Student: One aspartate on this target catches my eye: it lies near the end of a helix, with a proline right after it, and the starting antibody reaches it from both chains. The target is the ABM domain-containing protein from Lactobacillales, possibly one domain of it: MIIINVLLKVKEEKREEFLVFVEDLVNKSRQDEGALFYDCLESLDTRNQFMIIENWRDQAAIDKHNATDHLKKFLAEIDPYLSADKELKKVEYQG
The starting antibody, VH then VL: VH: QVQLKQSDAELVKPGASVKISCKASGYTFTNYLIHWVKQKPEQGLDWIGYIDPDDGTVKYNEKFKDKVTLTADKSSSTASMHLNSLTSEDSAVYFCKRKYYGGSYWGQGTTLTVSS VL: DILMTQSHKFMSTSVGDRVSITCKASQDIVYFLAWYQQKPGRSPKVLIYSGNIRYTGVPDRFTGSGSGTDFTLTISNVQSEDLTDYFCQQDLKRQKTFGVGTKLELK

Predicted complex (target, then binder):
């Protein structure tokens, strides 16, 4: 199992557009082959700080996900929403 | 069809200023950052900066912050780069670009020649 | 800044050979690496994005591999039209950085 966490800091004035934008990504990504978990959560203490939490069966599932139109759209269009660069961590988990 | 059409080549004298334009078509101009890149002959690519056409927010590579000013005009879907105080070191091809699904669209390049 | 290093500015090869061009990032960029081909007088064209995914229409002889900090573009069965320049670019941060490029030449 592979875990990916994506930290997103979103501009206040773009929050409402971002929520619609990211909901589309989450809904489609949950249906991708090998997606064991996919959700976008907001920090309790820090408004407009979001984490996308992704659990993938294996690297092949991630490669297929990376080729989907919904992820390609997300990566092409996300930058104007952000107040800081995205941060991403990938960890192989053998539990 | 997405296109980034850049202004024509420029031949200018040292000390002058120049404005290079990048007209976007075939997409929603305000949805993507416009990046600018410098390429000197036989050399690699230098990232200059980006502009967010929606709100005018800019980020400059520190190397270029005193040389370059980036602007965007929503009504004409045009991003522009102003270079000041030109020297021979500014002679290069300049590209605008934006991200696309799985890659980027690049302008055709604008050759700037600063003649002594 | 994330420094992108291509250790060879020039590489010699022959038509039909297999060649590998390397790119190293100064920080972990996970899979956020693109490979570009650039012919003289032309704009760069994307070959590989997200480390290993071929852009639409790119021939199967171009293969991207690696993750984290170490990435490789492999060209199998080199064709004469492949004898040109190749750049890597990190795509993790909005501030873009590029490798200096590798020029592939006829041996």
């Amino acid at each position: 199992m592979i875990i990916i966490n994506v930290l997103l800091k979103v501009k206040e004035e773009k929050r409402e557009e971002f929520l619609v934008f990211v909901e589309d990504l989450v809904n489609k990504s949950r249906q991708d082959e090998g997606a064991l978990f996919y959700d976008c959560l907001e920090s309790l203490d820090t408004r407009n700080q979001f984490m996308i939490i992704e659990n993938w069966r294996d690297q092949a599932a991630i490669d297929k996900h990376n080729a989907t139109d919904h992820l390609k759209k997300f990566l092409a269009e996300i930058d104007p929403y952000l107040s800081a660069d995205k941060e991403l961590k990938k960890v192989e988990y053998q539990g | 069809q997405v296109q980034l059409k850049q202004s024509d080549a420029e031949l200018v004298k040292p000390g002058a200023s120049v404005k290079i334009s990048c007209k976007a078509s075939g997409y929603t101009f305000t949805n993507y950052l416009i990046h600018w890149v410098k390429q000197k002959p036989e050399q690699g690519l230098d990232w200059i900066g980006y502009i967010d056409p929606d709100d005018g927010t800019v980020k400059y590579n520190e190397k270029f912050k005193d040389k370059v000013t980036l602007t965007a005009d929503k009504s004409s879907s045009t991003a522009s780069m102003h270079l000041n105080s030109l020297t021979s070191e500014d002679s290069a091809v300049y590209f605008c670009k934006r991200k696309y699904y799985g890659g980027s669209y690049w302008g055709q390049g604008t050759t700037l020649t600063v003649s002594s | 800044d994330i420094l992108m290093t291509q250790s060879h500015k020039f590489m010699s090869t022959s038509v039909g050979d297999r060649v590998s061009i390397t790119c190293k990032a100064s920080q972990d960029i996970v899979y956020f690496l693109a490979w570009y081909q650039q012919k003289p007088g032309r704009s760069p064209k994307v070959l590989i994005y997200s480390g290993n995914i071929r852009y639409t229409g790119v021939p199967d002889r171009f293969t991207g591999s690696g993750s984290g900090t170490d990435f490789t573009l492999t060209i199998s069965n080199v064709q004469s039209e492949d004898l040109t320049d190749y750049f890597c670019q990190q795509d993790l941060k909005r501030q873009k950085t590029f490798g200096v490029g590798t020029k592939l030449e006829l041996k």
What surrounds that aspartate?

Tutor: It is Asp79, and charge surrounds it. VH Lys99 forms a salt bridge with it, and the side chain of VL Arg94 hydrogen-bonds to its backbone while also pairing with target Asp85. Further along, VH Asp52, Asp54 and Asp55 face target Lys11 and Lys14. Between the charges lie greasier patches around target Leu75, Ala76 and Leu88. Both the structures and the verdicts here come from a prediction model scoring the interface; nothing has been tested in a lab. Numbers simply count along each chain.

Student: Take VL Asn52Asp first, in CDR-L2. What does adding a negative charge do?

Tutor: It ranks worse, so the parent sequence stays as it is. VL Asn52 only grazes target Asp63, and the new aspartate sits near that same residue. Two negative charges close together probably repel, which would explain the loss.

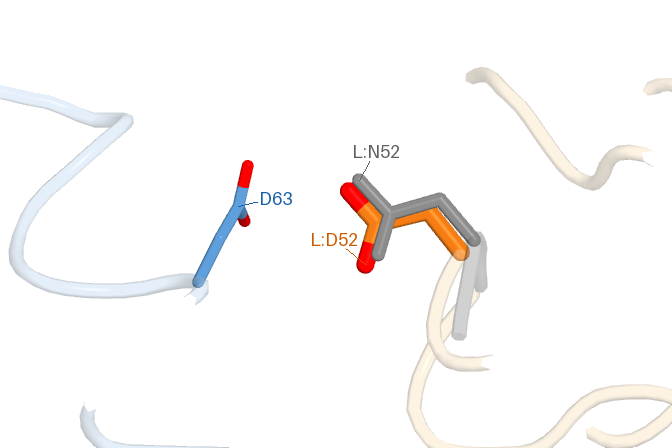
Close-up of VL Asn52Asp near target Asp63, with the old side chain gray, the new one orange and the target blue. Dashes in these pictures mark polar contacts in a single prediction; some don't hold up in repeat predictions, and the text doesn't count them.

Student: The next step combines three edits: VH Leu33Phe in CDR-H1, VH Gly102Ile in CDR-H3 and VL Asp91Trp in CDR-L3. All three add bulk. Does that help?

Tutor: No, it is a large predicted loss, and none of the three is kept. In the parent sequence, VH Leu33 rests against target Asp79 and Pro80, while VH Gly102 and VL Asp91 make only slight contact with Lys72 and Lys86. The model cannot settle on how the variant sits, so its new contacts can't be read. The added bulk may be hard to fit, but nothing here shows which edit does the harm.

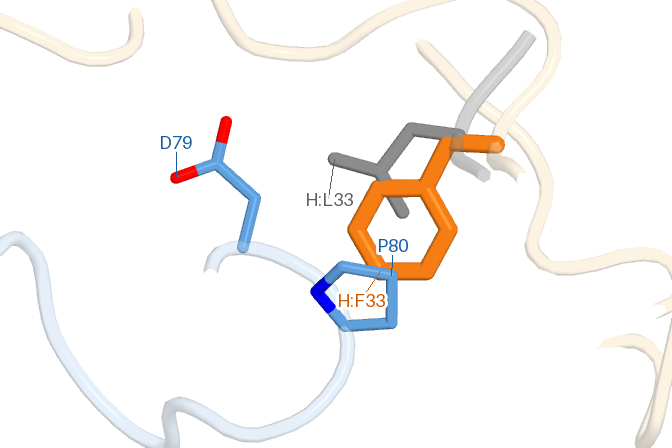
VH Leu33Phe, with the variant laid onto the earlier design's pose, beside target Asp79 and Pro80.

Student: Now a single edit in CDR-H1, VH Asn31Lys. Is a positive charge welcome there?

Tutor: Yes, the variant is expected to be a stronger binder, and Lys31 joins the parent sequence. VH Asn31 has only faint contact with target Glu77 and Pro80. The lysine forms a salt bridge with Glu77, and that pairing of opposite charges is the likely source of the gain.

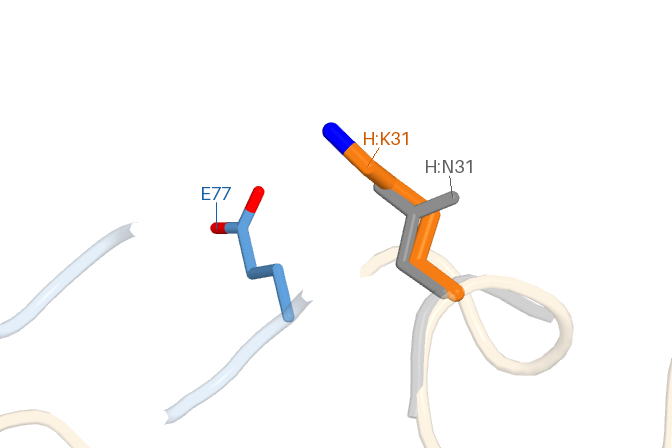
VH Asn31Lys in close-up with target Glu77.

Student: Then VH Lys99Ile and Gly102Ile, both in CDR-H3, with VL Tyr49Asn, a framework position beside the binding loops. What happens?

Tutor: Predicted affinity is much lower, and the parent sequence is unchanged. VH Lys99 had its salt bridge with Asp79 and a side-chain hydrogen bond to the backbone of Leu75. Isoleucine keeps only the contact with target Ala76, since it has no charge or polar group to offer. VL Tyr49 lay against target Lys72, and asparagine holds nothing steadily; nor does VH Ile102. Losing the charge pair probably hurts, but the step can't separate it from the other two edits.

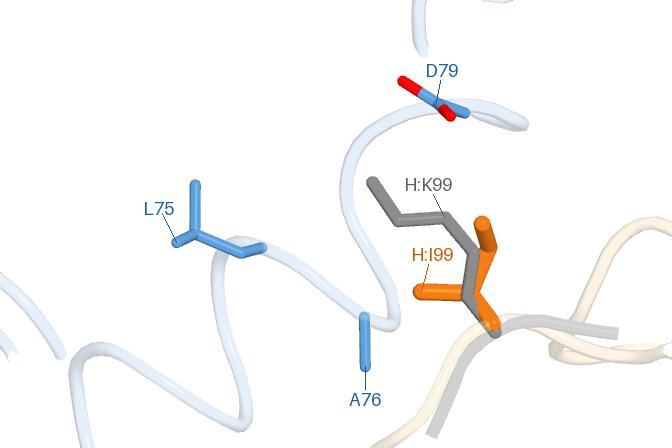
VH Lys99Ile in close-up, with target Leu75, Ala76 and Asp79.

Student: What about VL Tyr31Phe in CDR-L1? It removes just one hydroxyl.

Tutor: Predicted affinity is about the same, and the edit is not carried forward. VL Tyr31 both hydrogen-bonds to target Asn66 and lies against it. Phenylalanine loses the hydrogen bond but keeps the contact, so the ring may matter more here than the hydroxyl.

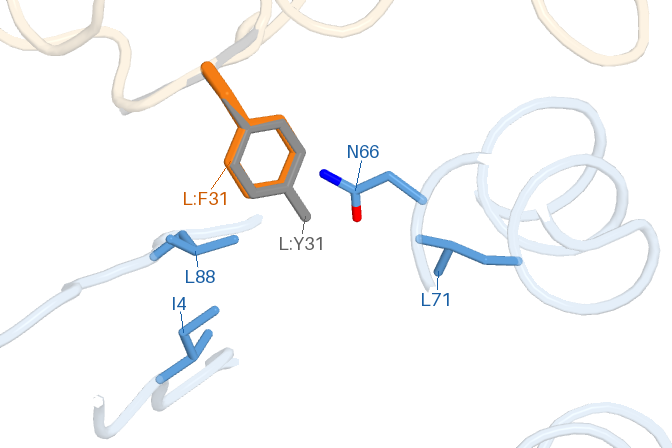
VL Tyr31Phe in close-up, with target Ile4, Asn66, Leu71 and Leu88.

Student: VH Tyr101Pro, in CDR-H3, swaps a large aromatic for a small, rigid residue. Surely that registers?

Tutor: Hardly: it ranks level with the parent sequence, which keeps its tyrosine. VH Tyr101 touches target Lys72, Lys73 and Ala76, and proline still reaches Lys72 and Ala76. Those two remaining contacts may be enough to hold the prediction steady.

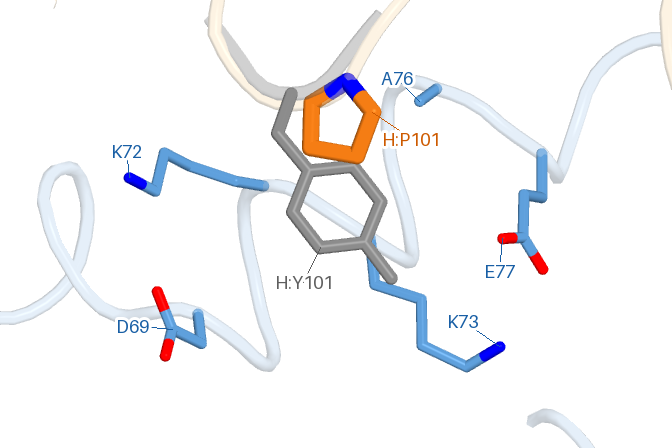
VH Tyr101Pro in close-up, with target Asp69, Lys72, Lys73, Ala76 and Glu77.

Student: In CDR-L2, VL Ile53Trp goes the other way, from medium to very large. Better or worse?

Tutor: Far worse, and this time a single edit accounts for it. VL Ile53 nestles against target Asn66 and Ala67. Tryptophan still meets Ala67 and picks up Lys72, but gives up Asn66. That exchange looks too modest for so large a predicted loss. Tryptophan's size may be the trouble, though the contacts don't prove it.

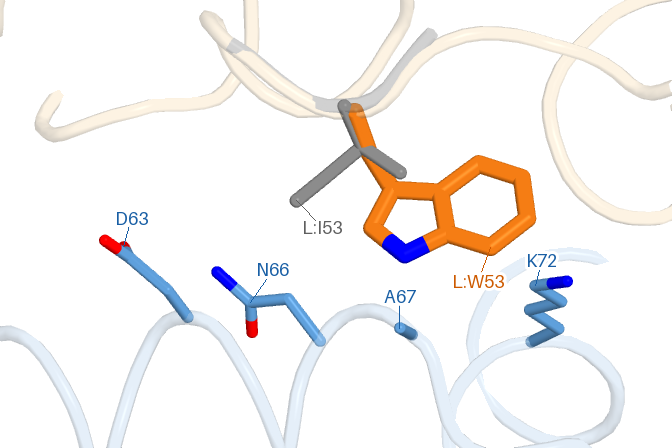
VL Ile53Trp in close-up, with target Asp63, Asn66, Ala67 and Lys72.

Student: Another trio: VH Gly102Phe in CDR-H3, VL Tyr49Asn in the framework and VL Arg94Tyr in CDR-L3. How does it fare?

Tutor: It is expected to be a much weaker binder, so all three edits are dropped. VL Arg94 makes a salt bridge with target Asp85, hydrogen-bonds through its side chain to the backbone of Leu82, and touches Asp79 and Ala84. Tyrosine keeps the backbone hydrogen bond to Asp85 and some contact there, but it has no positive charge to pair with the aspartate. VL Asn49 again loses Lys72, although VH Phe102 now rests on that lysine. The missing charge pair is a reasonable suspect, not a proven one.

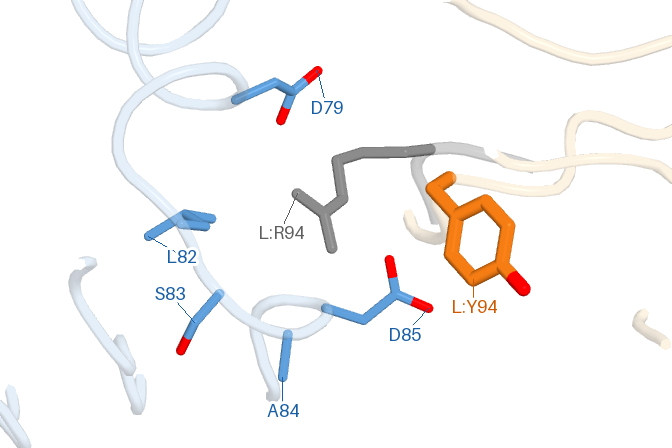
VL Arg94Tyr in close-up, with target Asp79, Leu82, Ser83, Ala84 and Asp85.

Student: VL Phe32Thr, in CDR-L1, takes away a whole ring. Is that costly?

Tutor: Not according to the model: predicted affinity barely moves, and the parent sequence keeps Phe32. That is surprising, because VL Phe32 lies against target Leu75, Lys86 and Leu88, while threonine only brushes Leu88. VL Asp91 does gain a backbone hydrogen bond to Lys86, but the contacts don't clearly explain why the prediction holds.

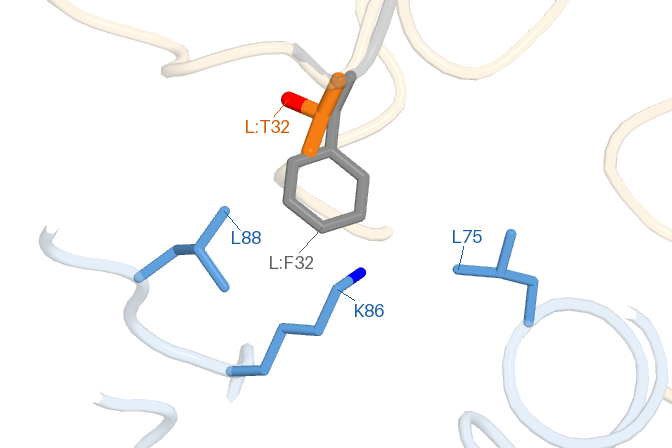
VL Phe32Thr in close-up, with target Leu75, Lys86 and Leu88.

Student: The next step edits the new lysine itself, VH Lys31Val in CDR-H1, along with VH Asp55Thr in CDR-H2 and VL Leu92Thr in CDR-L3. What does the model say?

Tutor: A large predicted loss, and the parent sequence stands. Valine still touches target Glu77 but can't form the salt bridge. VH Asp55 had paired with Lys11, though it also sat near the like charge of Glu13; threonine just skims Lys14. VL Leu92 gives up its backbone hydrogen bond to Lys86 and most of its contact there. Losing two charge pairs at once probably weakens the interface, but the shares can't be divided.

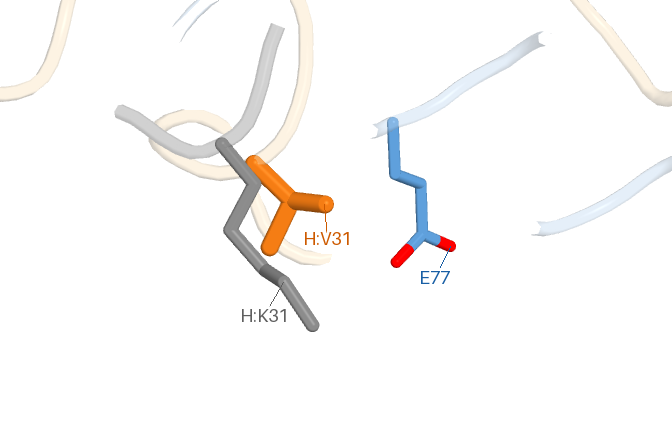
VH Lys31Val in close-up with target Glu77.

Student: Then VH Tyr101Asp in CDR-H3, VL Ile53Ser in CDR-L2 and VL Leu92Arg in CDR-L3. Do polar side chains suit these spots?

Tutor: Together, they rank far worse, and none is kept. VH Asp101 retains Ala76 but comes near Glu77, a like charge. VL Ser53 hardly meets Asn66, and VL Arg92 loses the backbone hydrogen bond to Lys86. A positive arginine beside a lysine is a doubtful match, and serine is small and polar where isoleucine made greasy contact. Any of these could contribute to the loss.

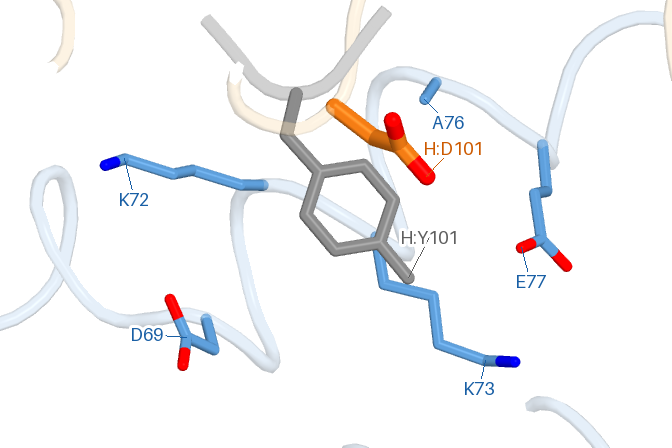
VH Tyr101Asp in close-up, with target Asp69, Lys72, Lys73, Ala76 and Glu77.

Student: VH Tyr101Trp in CDR-H3 comes with VL Tyr31Val in CDR-L1 and VL Leu92Thr in CDR-L3. Does the larger ring help?

Tutor: Not in this company: predicted affinity decreases sharply, and the parent sequence is unchanged. The model gives no dependable placement for the variant, so its new contacts are unknown. What is at stake is the contact of VH Tyr101 with Lys72, Lys73 and Ala76, that of VL Tyr31 with Asn66, and the backbone hydrogen bond from VL Leu92 to Lys86. The cause stays open.

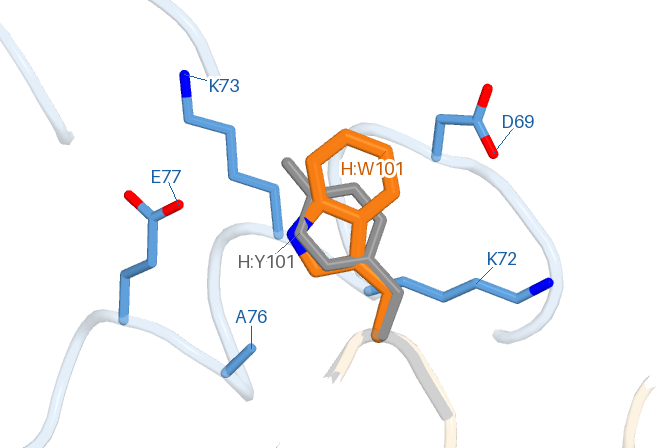
VH Tyr101Trp in close-up, with target Asp69, Lys72, Lys73, Ala76 and Glu77.

Student: Now three aromatic edits on VL: Val30Phe and Tyr31Phe in CDR-L1, and Leu92Tyr in CDR-L3. Is that too much bulk?

Tutor: Apparently not, as the trio ranks better and becomes part of the parent sequence. VL Tyr92 keeps the backbone hydrogen bond to Lys86, adds contact with Leu88, and hydrogen-bonds through its side chain to the backbone of Leu88. VL Phe30 stays against Leu88 and Lys90, and VL Phe31 now reaches Leu75 as well as Asn66. More aromatic surface over this greasy patch probably helps. Tyr31Phe alone was neutral earlier, so the gain may come from the other two edits or from the combination.

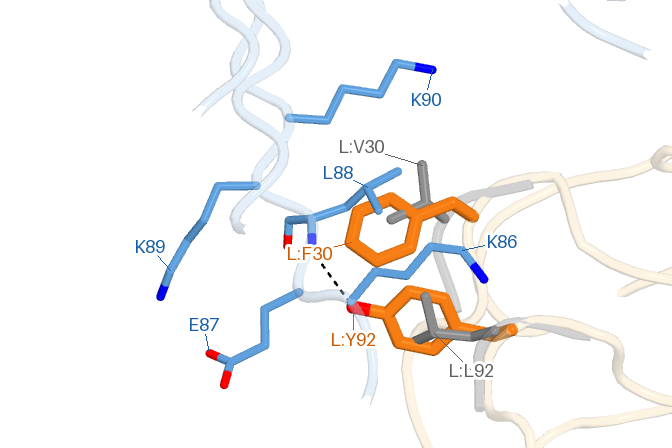
VL Leu92Tyr and Val30Phe in close-up, with target Lys86, Glu87, Leu88, Lys89 and Lys90.

Student: And VH Tyr100Glu in CDR-H3, with VL Ile53Leu in CDR-L2 and VL Lys96Leu in CDR-L3?

Tutor: Another predicted gain, and all three edits are carried forward. The contacts don't account for it. VH residue 100 grazes Ala76 before and after, VL Leu53 keeps Ala67 but drops Asn66, and VL residue 96 goes from a faint touch on Asp79 to nothing steady. The credit can't be assigned to any one edit.

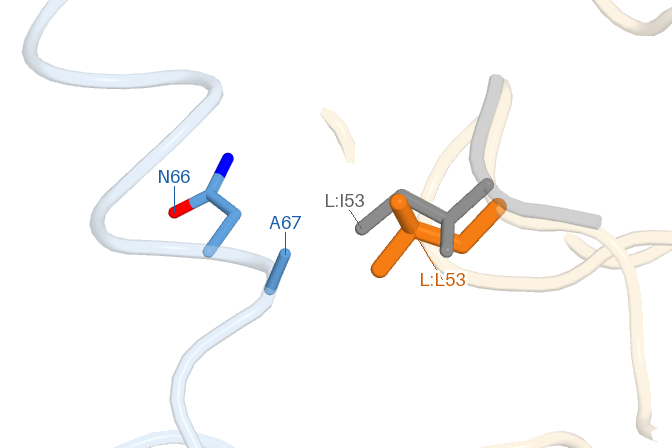
VL Ile53Leu in close-up, with target Asn66 and Ala67.

Student: What of VH Lys99Arg and Tyr101Ile in CDR-H3, with VL Lys93Glu in CDR-L3? Arginine at least preserves the charge.

Tutor: Even so, the set ranks worse, and the parent sequence stays. VH Arg99 keeps the salt bridge with Asp79 but loses the side-chain hydrogen bond to the backbone of Leu75. VH Ile101 trades Lys72 for Leu75. VL Glu93 still lies against Asp85, now with a like charge. That repulsion may contribute, but the edits weren't separated.

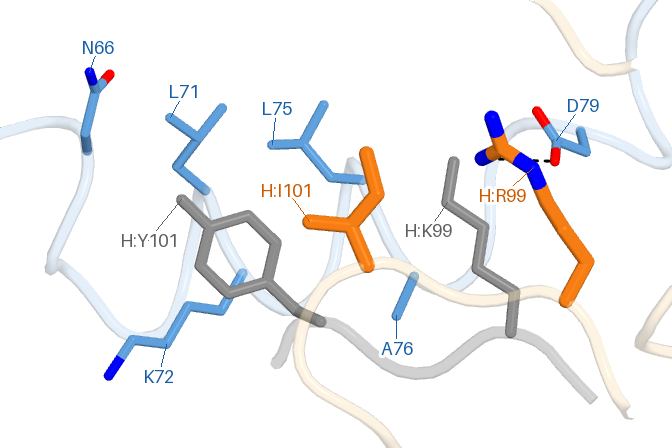
VH Lys99Arg and Tyr101Ile in close-up, with target Asn66, Leu71, Lys72, Leu75, Ala76 and Asp79.

Student: So which sequence comes out on top?

Tutor: The parent sequence as it now stands, predicted to be far better than the start. It carries VH Asn31Lys and Tyr100Glu, plus VL Val30Phe, Tyr31Phe, Ile53Leu, Leu92Tyr and Lys96Leu: VH: QVQLKQSDAELVKPGASVKISCKASGYTFTKYLIHWVKQKPEQGLDWIGYIDPDDGTVKYNEKFKDKVTLTADKSSSTASMHLNSLTSEDSAVYFCKRKEYGGSYWGQGTTLTVSS VL: DILMTQSHKFMSTSVGDRVSITCKASQDIFFFLAWYQQKPGRSPKVLIYSGNLRYTGVPDRFTGSGSGTDFTLTISNVQSEDLTDYFCQQDYKRQLTFGVGTKLELK

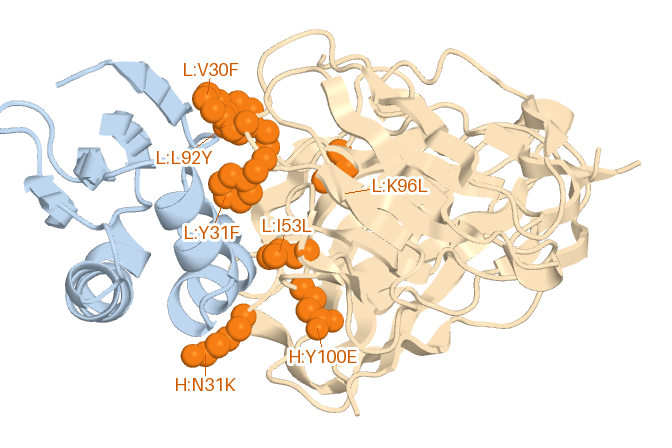
The whole final complex, target pale blue and binder pale orange, with side chains that differ from the start as orange spheres.

Student: What does this target want from a binder, then?

Tutor: The predictions favor matching its charges first. Put a lysine at VH 31 for Glu77; that gain came from a single edit. Keep VH Lys99 for Asp79 and VL Arg94 for Asp85, and keep acids at VH 52, 54 and 55 for Lys11 and Lys14. Replacements at 99, 94 and 55 lost only in groups, and 52 and 54 were never edited, so that advice rests partly on the contacts.

Next, cover the greasy patch around Leu75 and Leu88 with aromatics at VL 30, 31 and 92, a set favored as a group. At VL 53, a medium-sized greasy residue fits best: tryptophan alone lost heavily, while serine lost in a group.

Student: And what should I avoid?

Tutor: Negative charge at VL 52, near Asp63, and probably at VL 93, near Asp85, though that one was tested only in company. Be wary of bulk at VH 102, where isoleucine and phenylalanine appeared only in losing groups. Some positions look forgiving: VH 101 accepts proline and VL 32 accepts threonine with little predicted change. A contact on the list, then, is not proof that the residue matters.